Engineer: The target is a GatB/YqeY domain-containing protein from Actinomycetota, possibly just one domain of it: MGIREELAAELKDALRAGDRARKDVIRQIETEVSTTRSEPGFSGEVDDALYQKVIASYVKKMDKSRQEYLEMGERGAAMAEKLAFEIEYLSRWLPKKLGEDETRALVRETIAELGVAGDPKAAGRVTGTLMKSRGGDLDGSLVSRIVAEELGAG

The starting design is an 88-residue minibinder: SRDARERRAIMREFLEVYQGNGRVQRVLRRFARENARRPLTPAEYLERLIRVVEREKRRARAKRDKMDLRVLVAMAKQRLGDVLAAER

Predicted starting complex, target first:
Amino acid sequence: MGIREELAAELKDALRAGDRARKDVIRQIETEVSTTRSEPGFSGEVDDALYQKVIASYVKKMDKSRQEYLEMGERGAAMAEKLAFEIEYLSRWLPKKLGEDETRALVRETIAELGVAGDPKAAGRVTGTLMKSRGGDLDGSLVSRIVAEELGAG
Amino acid sequence: SRDARERRAIMREFLEVYQGNGRVQRVLRRFARENARRPLTPAEYLERLIRVVEREKRRARAKRDKMDLRVLVAMAKQRLGDVLAAER
């Protein structure tokens, strides 16, 4: 069953249950897909890859906003909480990221490839190289932390 | 009319959410004034609002204003989805 069909089932359930939070975020995703499909030059399929791209883009933008609302303290807490729900809910349709052990292995491999062992100044090069080649599998925050640990900036 | 009532309800919701941001308030109130006499369906109203808010987001320099305008675009798209579903 594809993402489109899963979201449709979730929407039907959310409407029946009166769950406004799920309904709202599903409507958001369908609106974004509809907008993308209608753009001049769009020739692709409405498939899981398109849905994942739309969901990933939305999650990235809303996580940035969530962090900014948290910086406002209590004044931003309600909005940050709303966005946190949306991000967590949508994560079920995003590709799983590699865990800490797998990420550390890739970081060590990249450090060895670049020949920068023990050089904290190379953190940006290591992170950049790894995210360029494997970024779709990796959590950027986790990569940054592990790179710092492995280069000894710690 | 029913459309006018719904347009006002949509705007009231957004104005309430952003009562703490003067720039967003001015954008929303100006939009409401400029479109008060247009016979827009709620969907057309939201589509126009999204375009206006996107433009203001691109022009905004303050971090808070960009943040609020970004989320307002998302909220408007969520309401557009509701309105389009109701029209079917």
């Amino acid at each position: 069953m594809g993402i489109r069909e899963e979201l449709a089932a979730e929407l039907k359930d959310a409407l029946r249950a009166g769950d406004r939070a799920r309904k709202d975020v599903i409507r958001q995703i369908e609106t974004e897909v509809s907008t993308t499909r209608s753009e001049p030059g769009f020739s692709g399929e409405v498939d899981d890859a398109l849905y994942q791209k739309v969901i990933a883009s939305y999650v990235k933008k809303m996580d940035k906003s969530r962090q900014e609302y948290l910086e406002m303290g209590e004044r931003g807490a309600a909005m940050a909480e709303k966005l946190a729900f949306e991000i967590e809910y949508l994560s079920r349709w995003l590709p799983k990221k590699l865990g800490e052990d797998e990420t550390r292995a890739l970081v060590r491999e990249t450090i060895a490839e670049l020949g920068v062992a023990g050089d904290p100044k190379a953190a940006g090069r290591v992170t950049g190289t790894l995210m360029k080649s494997r970024g779709g599998d990796l959590d950027g925050s986790l990569v940054s932390r592990i790179v710092a640990e492995e280069l000894g900036a710690g | 009319s029913r459309d006018a009532r719904e347009r006002r309800a949509i705007m009231r919701e957004f104005l309430e959410v952003y009562q703490g941001n003067g720039r967003v308030q001015r954008v929303l109130r100006r939009f409401a004034r400029e479109n008060a006499r247009r016979p827009l369906t709620p969907a057309e109203y939201l589509e126009r609002l999204i375009r206006v808010v996107e433009r203001e987001k691109r022009r905004a320099r303050a971090k808070r204003d960009k943040m609020d305008l970004r989320v307002l675009v998302a909220m408007a798209k969520q309401r557009l989805g509701d309105v389009l579903a109701a029209e079917r």

How does it sit on the target?

Analyst: All the structures and binding outcomes here are computer predictions, not measurements. The binder lies against a helical surface, mainly through its fourth helix. At one end, its Lys63 forms a salt bridge with target Glu71, while its Arg64, Met67 and Val71 cover a patch formed by target Tyr69, Met72 and Met79. Binder Asp68 hydrogen-bonds to that tyrosine, and binder Arg70 reaches target Ser65 and Glu68.

Farther along, binder Lys77, Gln78, Arg79 and Asp82 meet a polar stretch running from target Lys23 to Glu32. From the binder's first helix, Glu13 pairs with target Arg20.

Engineer: What happens to the binder with glutamine in place of Met67 and phenylalanine in place of Leu80?

Analyst: That variant is predicted to bind far more weakly. Binder Met67 rests against target Glu68, Tyr69 and Met72, while Leu80 only grazes target Thr31. A polar amide may suit the largely greasy patch poorly, but the variant has no reliable placement, so its new contacts are unknown.

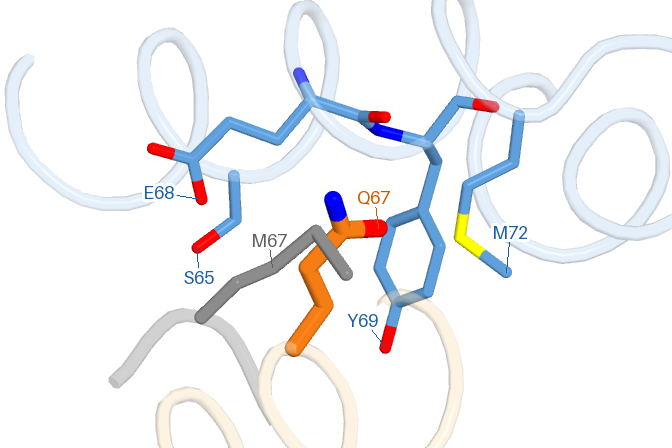
Glutamine in place of binder Met67, with the old side chain gray, the new one orange, and target Ser65, Glu68, Tyr69 and Met72 blue. Here and below, any dashes link polar atoms that lie close in one sampled model; the text follows the consensus of the predictions, so the two can differ.

Engineer: And serine in place of Asp68, with tryptophan in place of Arg70?

Analyst: Predicted binding is much weaker. Tryptophan cannot reproduce the arginine's salt bridge to target Glu68, and serine may fall short of target Tyr69. Either could explain the drop.

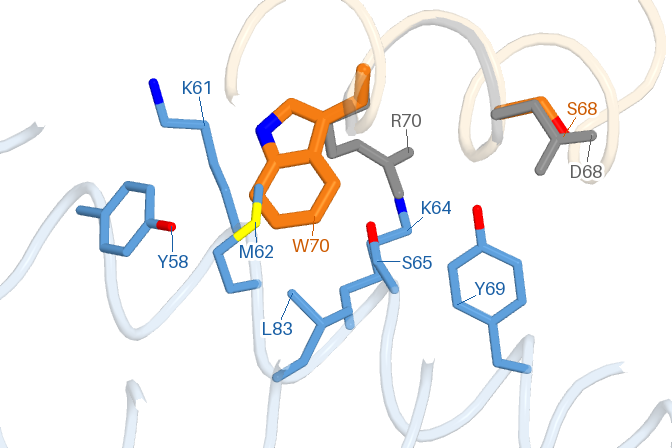
Tryptophan and serine in place of binder Arg70 and Asp68, overlaid on the earlier pose near target Lys61, Ser65 and Tyr69.

Engineer: What about arginine in place of Gln78 and isoleucine in place of Asp82?

Analyst: This pair is expected to bind far more weakly. Binder Gln78 hydrogen-bonds to target Glu86, and Asp82 makes salt bridges with target Lys23 and Arg27. Removing an acid and adding a base near those positive side chains is plausibly unfavorable.

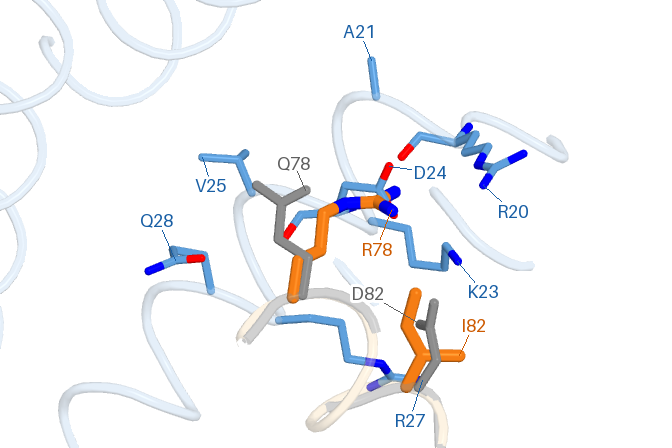
Arginine and isoleucine in place of binder Gln78 and Asp82, overlaid on the earlier pose near target Lys23, Asp24, Arg27 and Gln28.

Engineer: How about histidine in place of Glu13 and glutamine in place of Lys77?

Analyst: The prediction is much weaker binding. Each mutation removes a charge from a salt bridge, Glu13's with target Arg20 and Lys77's with target Glu32. Their effects cannot be separated here.

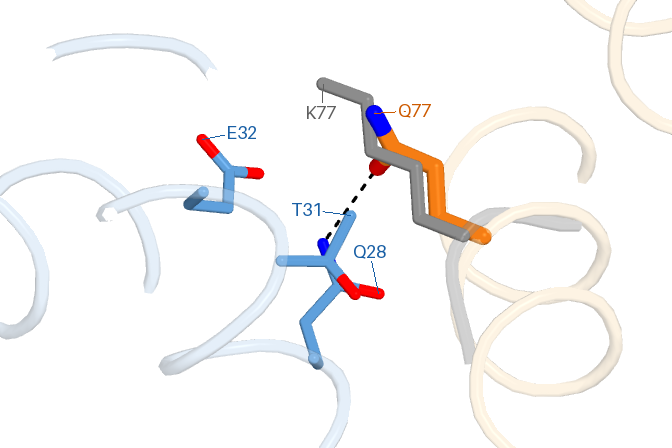
Glutamine in place of binder Lys77, beside target Gln28, Thr31 and Glu32.

Engineer: What comes of glutamine in place of Arg70 and threonine in place of Lys77?

Analyst: The variant is predicted to bind far more tightly and becomes the working design. Binder Gln70 gives up the salt bridge to target Glu68, but keeps the hydrogen bond to target Ser65 and the packing against Lys61 and Met62. It also hydrogen-bonds to the backbone of target Lys61 and puts no positive charge beside target Lys64. Binder Thr77 lies against target Gln28 and Thr31, without the lysine's bridge to Glu32 or backbone hydrogen bond to Thr31.

Elsewhere, binder Gln78 switches its hydrogen bond from target Glu86 to Gln28, and binder Asp82 settles against target Lys23. Binder Lys63 loses its salt bridge, and Ala74 eases off target Met62. Shorter side chains may let the helix seat better, though neither mutation can be credited alone.

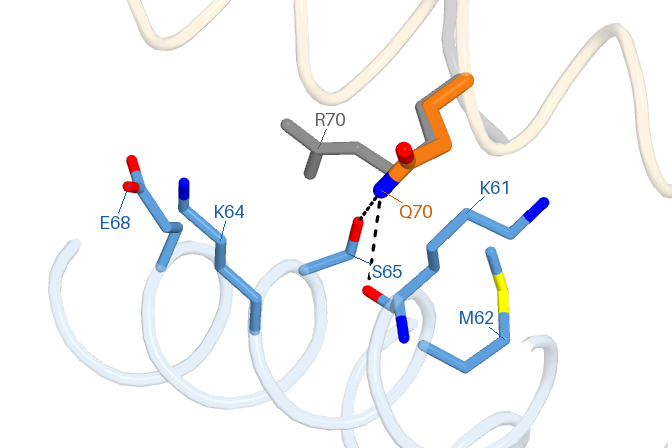
Glutamine in place of binder Arg70, among target Lys61, Met62, Lys64, Ser65 and Glu68.

Engineer: From there, what about aspartate in place of Glu13 and valine in place of Leu80?

Analyst: Modelled binding weakens sharply. In the working design, Glu13 pairs with target Arg20 and Leu80 now leans on target Thr31. Both mutations keep the chemistry but shorten the side chain, so reach may matter.

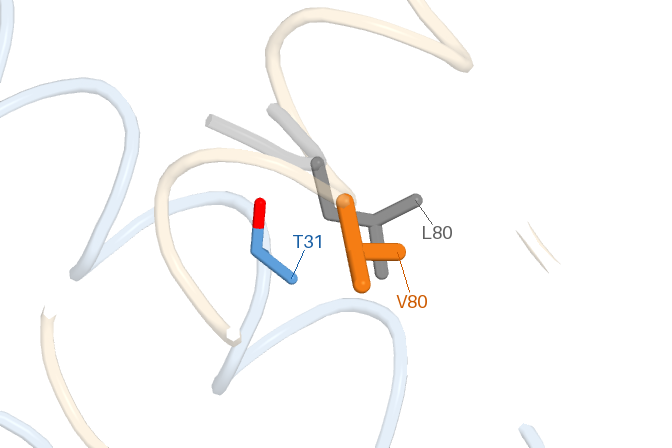
Valine in place of binder Leu80, next to target Thr31.

Engineer: And glutamate in place of Gly20, with leucine in place of Asp68?

Analyst: It is predicted to bind much more weakly. Leucine cannot make the aspartate's hydrogen bond to target Tyr69. Binder Gly20 only brushes target Arg75, but its loop might need glycine's flexibility.

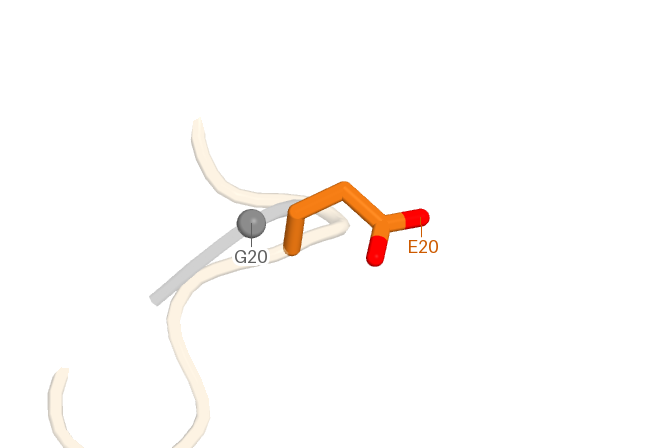
Glutamate in place of binder Gly20, overlaid on the earlier pose, with no target residue near enough to draw.

Engineer: What do proline in place of Val17 and valine in place of Ala74 do?

Analyst: Together they greatly weaken predicted binding. Both original residues make only glancing contact, Val17 with target Met79 and Ala74 with target Gln28, Tyr58 and Met62, so lost contacts explain little. Proline may disrupt the binder's first helix, or valine may crowd the interface.

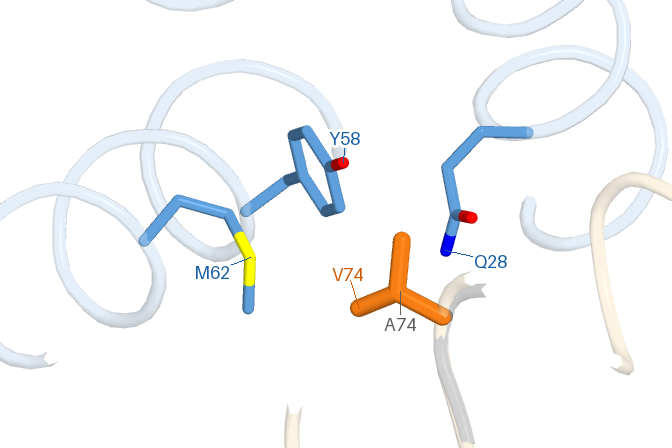
Valine in place of binder Ala74, overlaid on the earlier pose near target Gln28, Tyr58 and Met62.

Engineer: Suppose aspartate in place of Glu13 comes with phenylalanine in place of Met67?

Analyst: That is expected to bind far more weakly. Binder Met67 now fits against target Ser65, Glu68 and Tyr69, where a rigid ring may adapt less well. However, the same aspartate appears in an earlier weakened variant and could be responsible by itself.

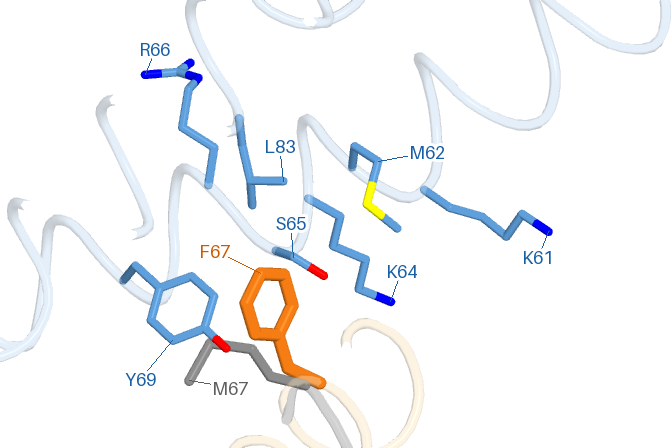
Phenylalanine in place of binder Met67, overlaid on the earlier pose near target Met62, Ser65 and Tyr69.

Engineer: What about glutamate in place of Asp82 and glycine in place of Ala85?

Analyst: Computed binding is much weaker. Glutamate keeps the charge, but its length could upset the pairing with target Lys23 and Arg27. Binder Ala85 hardly reaches that arginine, so any harm from glycine may come from loosening the helix.

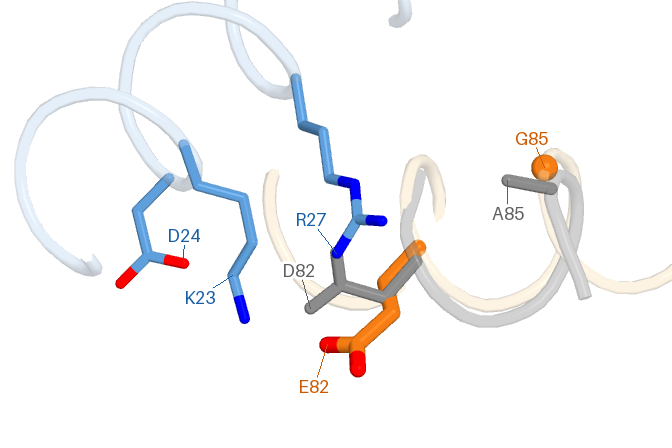
Glutamate and glycine in place of binder Asp82 and Ala85, beside target Lys23, Asp24 and Arg27.

Engineer: And tyrosine in place of Met67, with isoleucine in place of Ala85?

Analyst: This variant is also predicted to bind far more weakly. That fits the idea that a ring sits poorly in the methionine's space beside target Ser65 and Tyr69, although the bulkier isoleucine near target Arg27 may contribute.

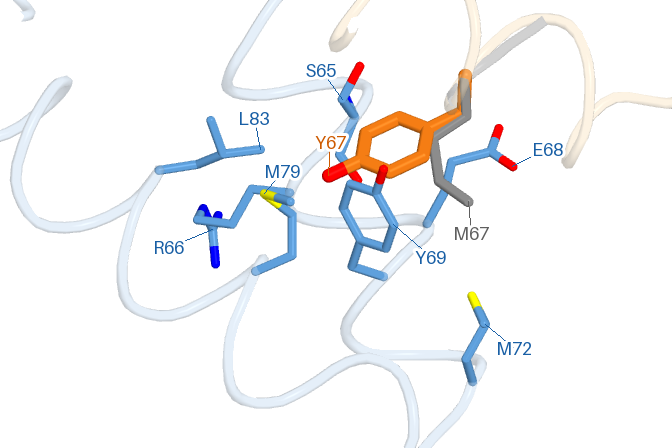
Tyrosine in place of binder Met67, overlaid on the earlier pose near target Ser65, Glu68, Tyr69 and Met72.

Engineer: How does tyrosine in place of Arg64 fare, with arginine in place of Gln70?

Analyst: It is predicted to bind more tightly, and both mutations join Thr77 in the working design. Binder Arg64 sits near target Arg75, a like charge. The tyrosine replacing it is neutral, lies against target Glu68 and Met72, and hydrogen-bonds to target Glu71.

Binder Arg70 regains its salt bridge to target Glu68, while losing the backbone hydrogen bond to target Lys61 and again approaching positive Lys64. Other contacts return too: binder Lys63 with target Glu71, binder Met67 with target Met72, and binder Ala74 with target Met62. Trading repulsion for tyrosine's packing is a plausible gain, but the arginine may share in it.

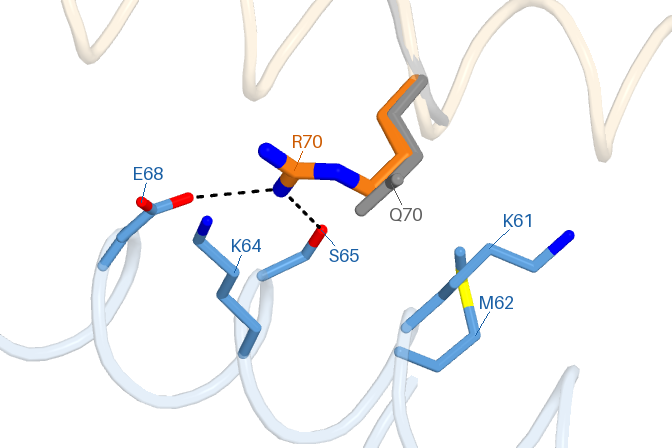
Arginine in place of binder Gln70, among target Lys61, Met62, Lys64, Ser65 and Glu68.

Engineer: On that design, what about methionine in place of Glu13 and histidine in place of Tyr64?

Analyst: Expected binding falls steeply. Methionine has no charge to offer target Arg20, and the smaller histidine may not both cover target Met72 and reach Glu71. With no trustworthy pose for the variant, both remain inferences.

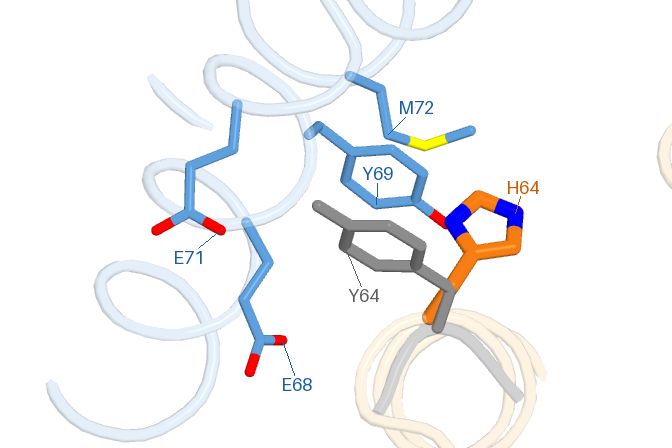
Histidine in place of binder Tyr64, overlaid on the earlier pose near target Glu68, Tyr69, Glu71 and Met72.

Engineer: And glutamate in place of Arg70, with asparagine in place of Asp82?

Analyst: The result is predicted to bind much more weakly. Glutamate would face target Glu68 with a like charge, and asparagine neutralizes the partner of target Lys23 and Arg27. Charge matching probably suffers at one or both sites.

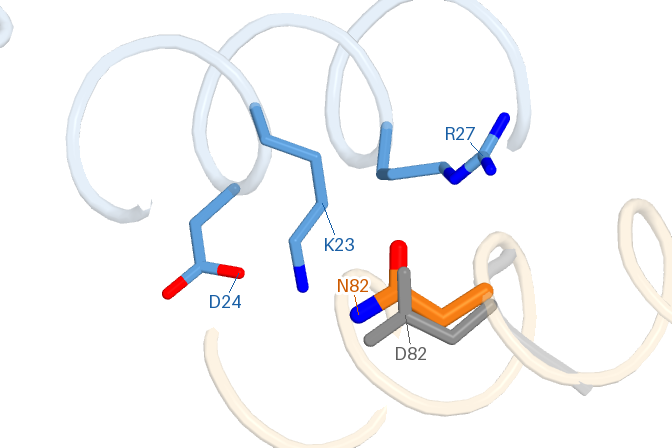
Asparagine in place of binder Asp82, overlaid on the earlier pose near target Lys23, Asp24 and Arg27.

Engineer: What follows from methionine in place of Asp68 and phenylalanine in place of Val71?

Analyst: Far weaker binding is predicted. Binder Val71 nestles against target Tyr69 and Met79, where phenylalanine may be too large. The aspartate that hydrogen-bonds to that tyrosine is also gone. Its serine, leucine and methionine replacements all fare poorly, though each comes with another mutation.

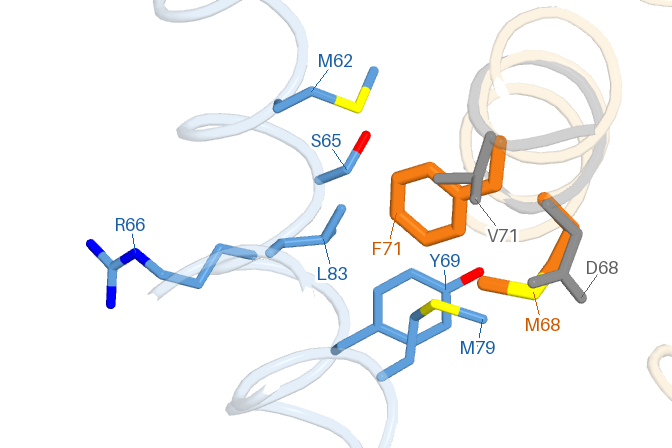
Phenylalanine and methionine in place of binder Val71 and Asp68, overlaid on the earlier pose near target Tyr69, Met79 and Leu83.

Engineer: How about valine in place of Lys63 and lysine in place of Gln78?

Analyst: This one is modelled as binding much more weakly. Valine cannot bridge to target Glu71, though an earlier variant improves despite losing that bridge. Binder Gln78 touches target Asp24 and hydrogen-bonds to Gln28, and lysine may disturb that fit while adding positive charge near target Arg27.

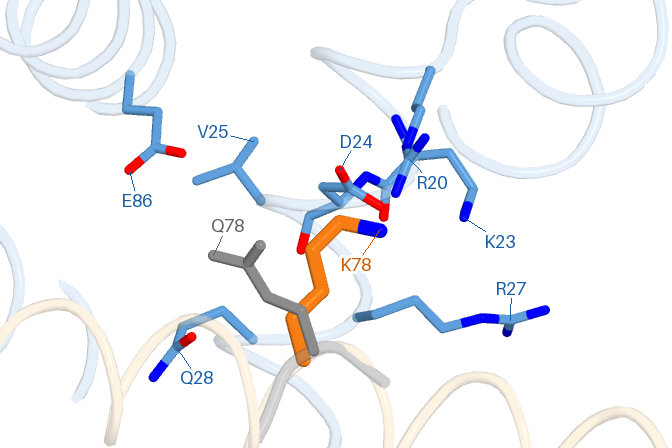
Lysine in place of binder Gln78, overlaid on the earlier pose near target Asp24, Arg27, Gln28 and Glu86.

Engineer: And asparagine in place of Arg70, with tyrosine in place of Gln78?

Analyst: Predicted binding is far weaker. Asparagine may be too short to reach target Ser65 as arginine and glutamine both do, while tyrosine may crowd target Asp24 and Gln28.

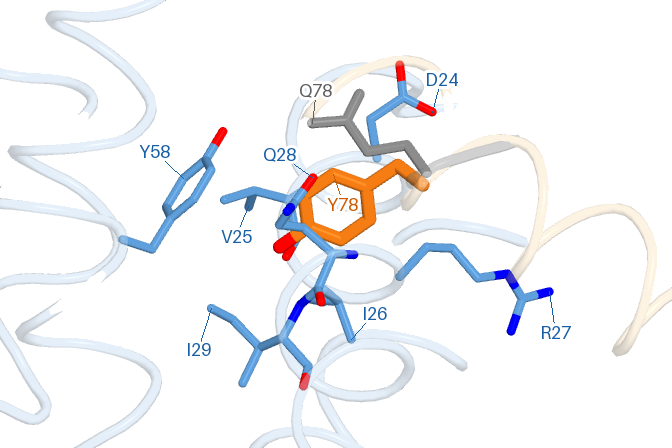
Tyrosine in place of binder Gln78, overlaid on the earlier pose near target Asp24, Gln28 and Tyr58.

Engineer: What about lysine in place of Asp82 and glutamine in place of Ala85?

Analyst: The variant is expected to bind far more weakly. Lysine reverses the charge facing target Lys23 and Arg27, probably turning attraction into repulsion despite target Asp24 nearby. The glutamine's part is unclear.

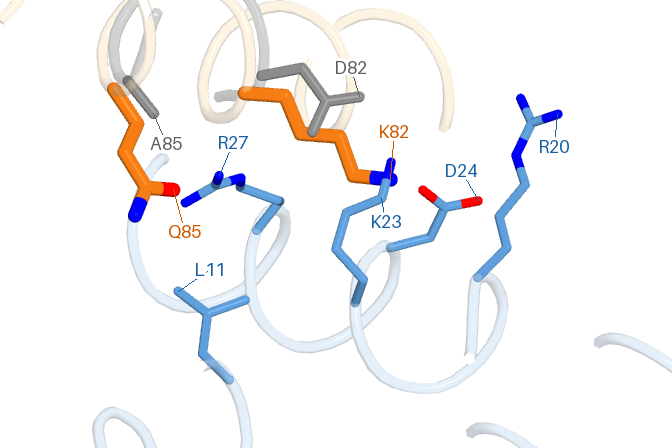
Lysine and glutamine in place of binder Asp82 and Ala85, overlaid on the earlier pose near target Lys23, Asp24 and Arg27.

Engineer: Which design comes out best overall?

Analyst: The one with tyrosine in place of Arg64 and threonine in place of Lys77, with position 70 back at its original arginine. It is predicted to bind far more tightly than the start, with a confidently modelled interface. Its sequence is: SRDARERRAIMREFLEVYQGNGRVQRVLRRFARENARRPLTPAEYLERLIRVVEREKRRARAKYDKMDLRVLVAMATQRLGDVLAAER

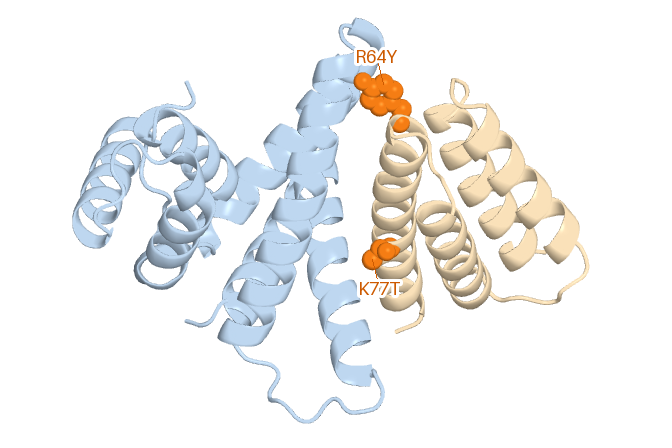
The whole final complex, with the target pale blue, the binder pale orange, and binder Tyr64 and Thr77 as orange spheres.

Engineer: So what does this target want from a binder?

Analyst: The predictions favor a helix with a nonpolar patch and well-placed polar groups. On the binder, that means tyrosine at 64, flexible methionine at 67 and compact valine at 71 to cover target Tyr69, Met72 and Met79, with aspartate at 68 hydrogen-bonding to Tyr69. Binder position 70 suits a long hydrogen-bond donor, arginine or glutamine, for target Ser65. Near target Gln28, they favor a small residue at binder 74, threonine at 77 and glutamine at 78, with Leu80 against target Thr31.

Salt bridges complete the modelled interface: binder Glu13 with target Arg20, binder Lys63 with target Glu71, binder Arg79 with target Asp24, and binder Asp82 with target Lys23 and Arg27.

The predictions disfavor rings at binder 67, 70, 71 and 78, positive charge at 78 or 82, and replacing the acids at 13, 68 and 82, even with the other acid at 13 or 82. Since the mutations all come in pairs, these are inferred preferences, with no single position's effect isolated.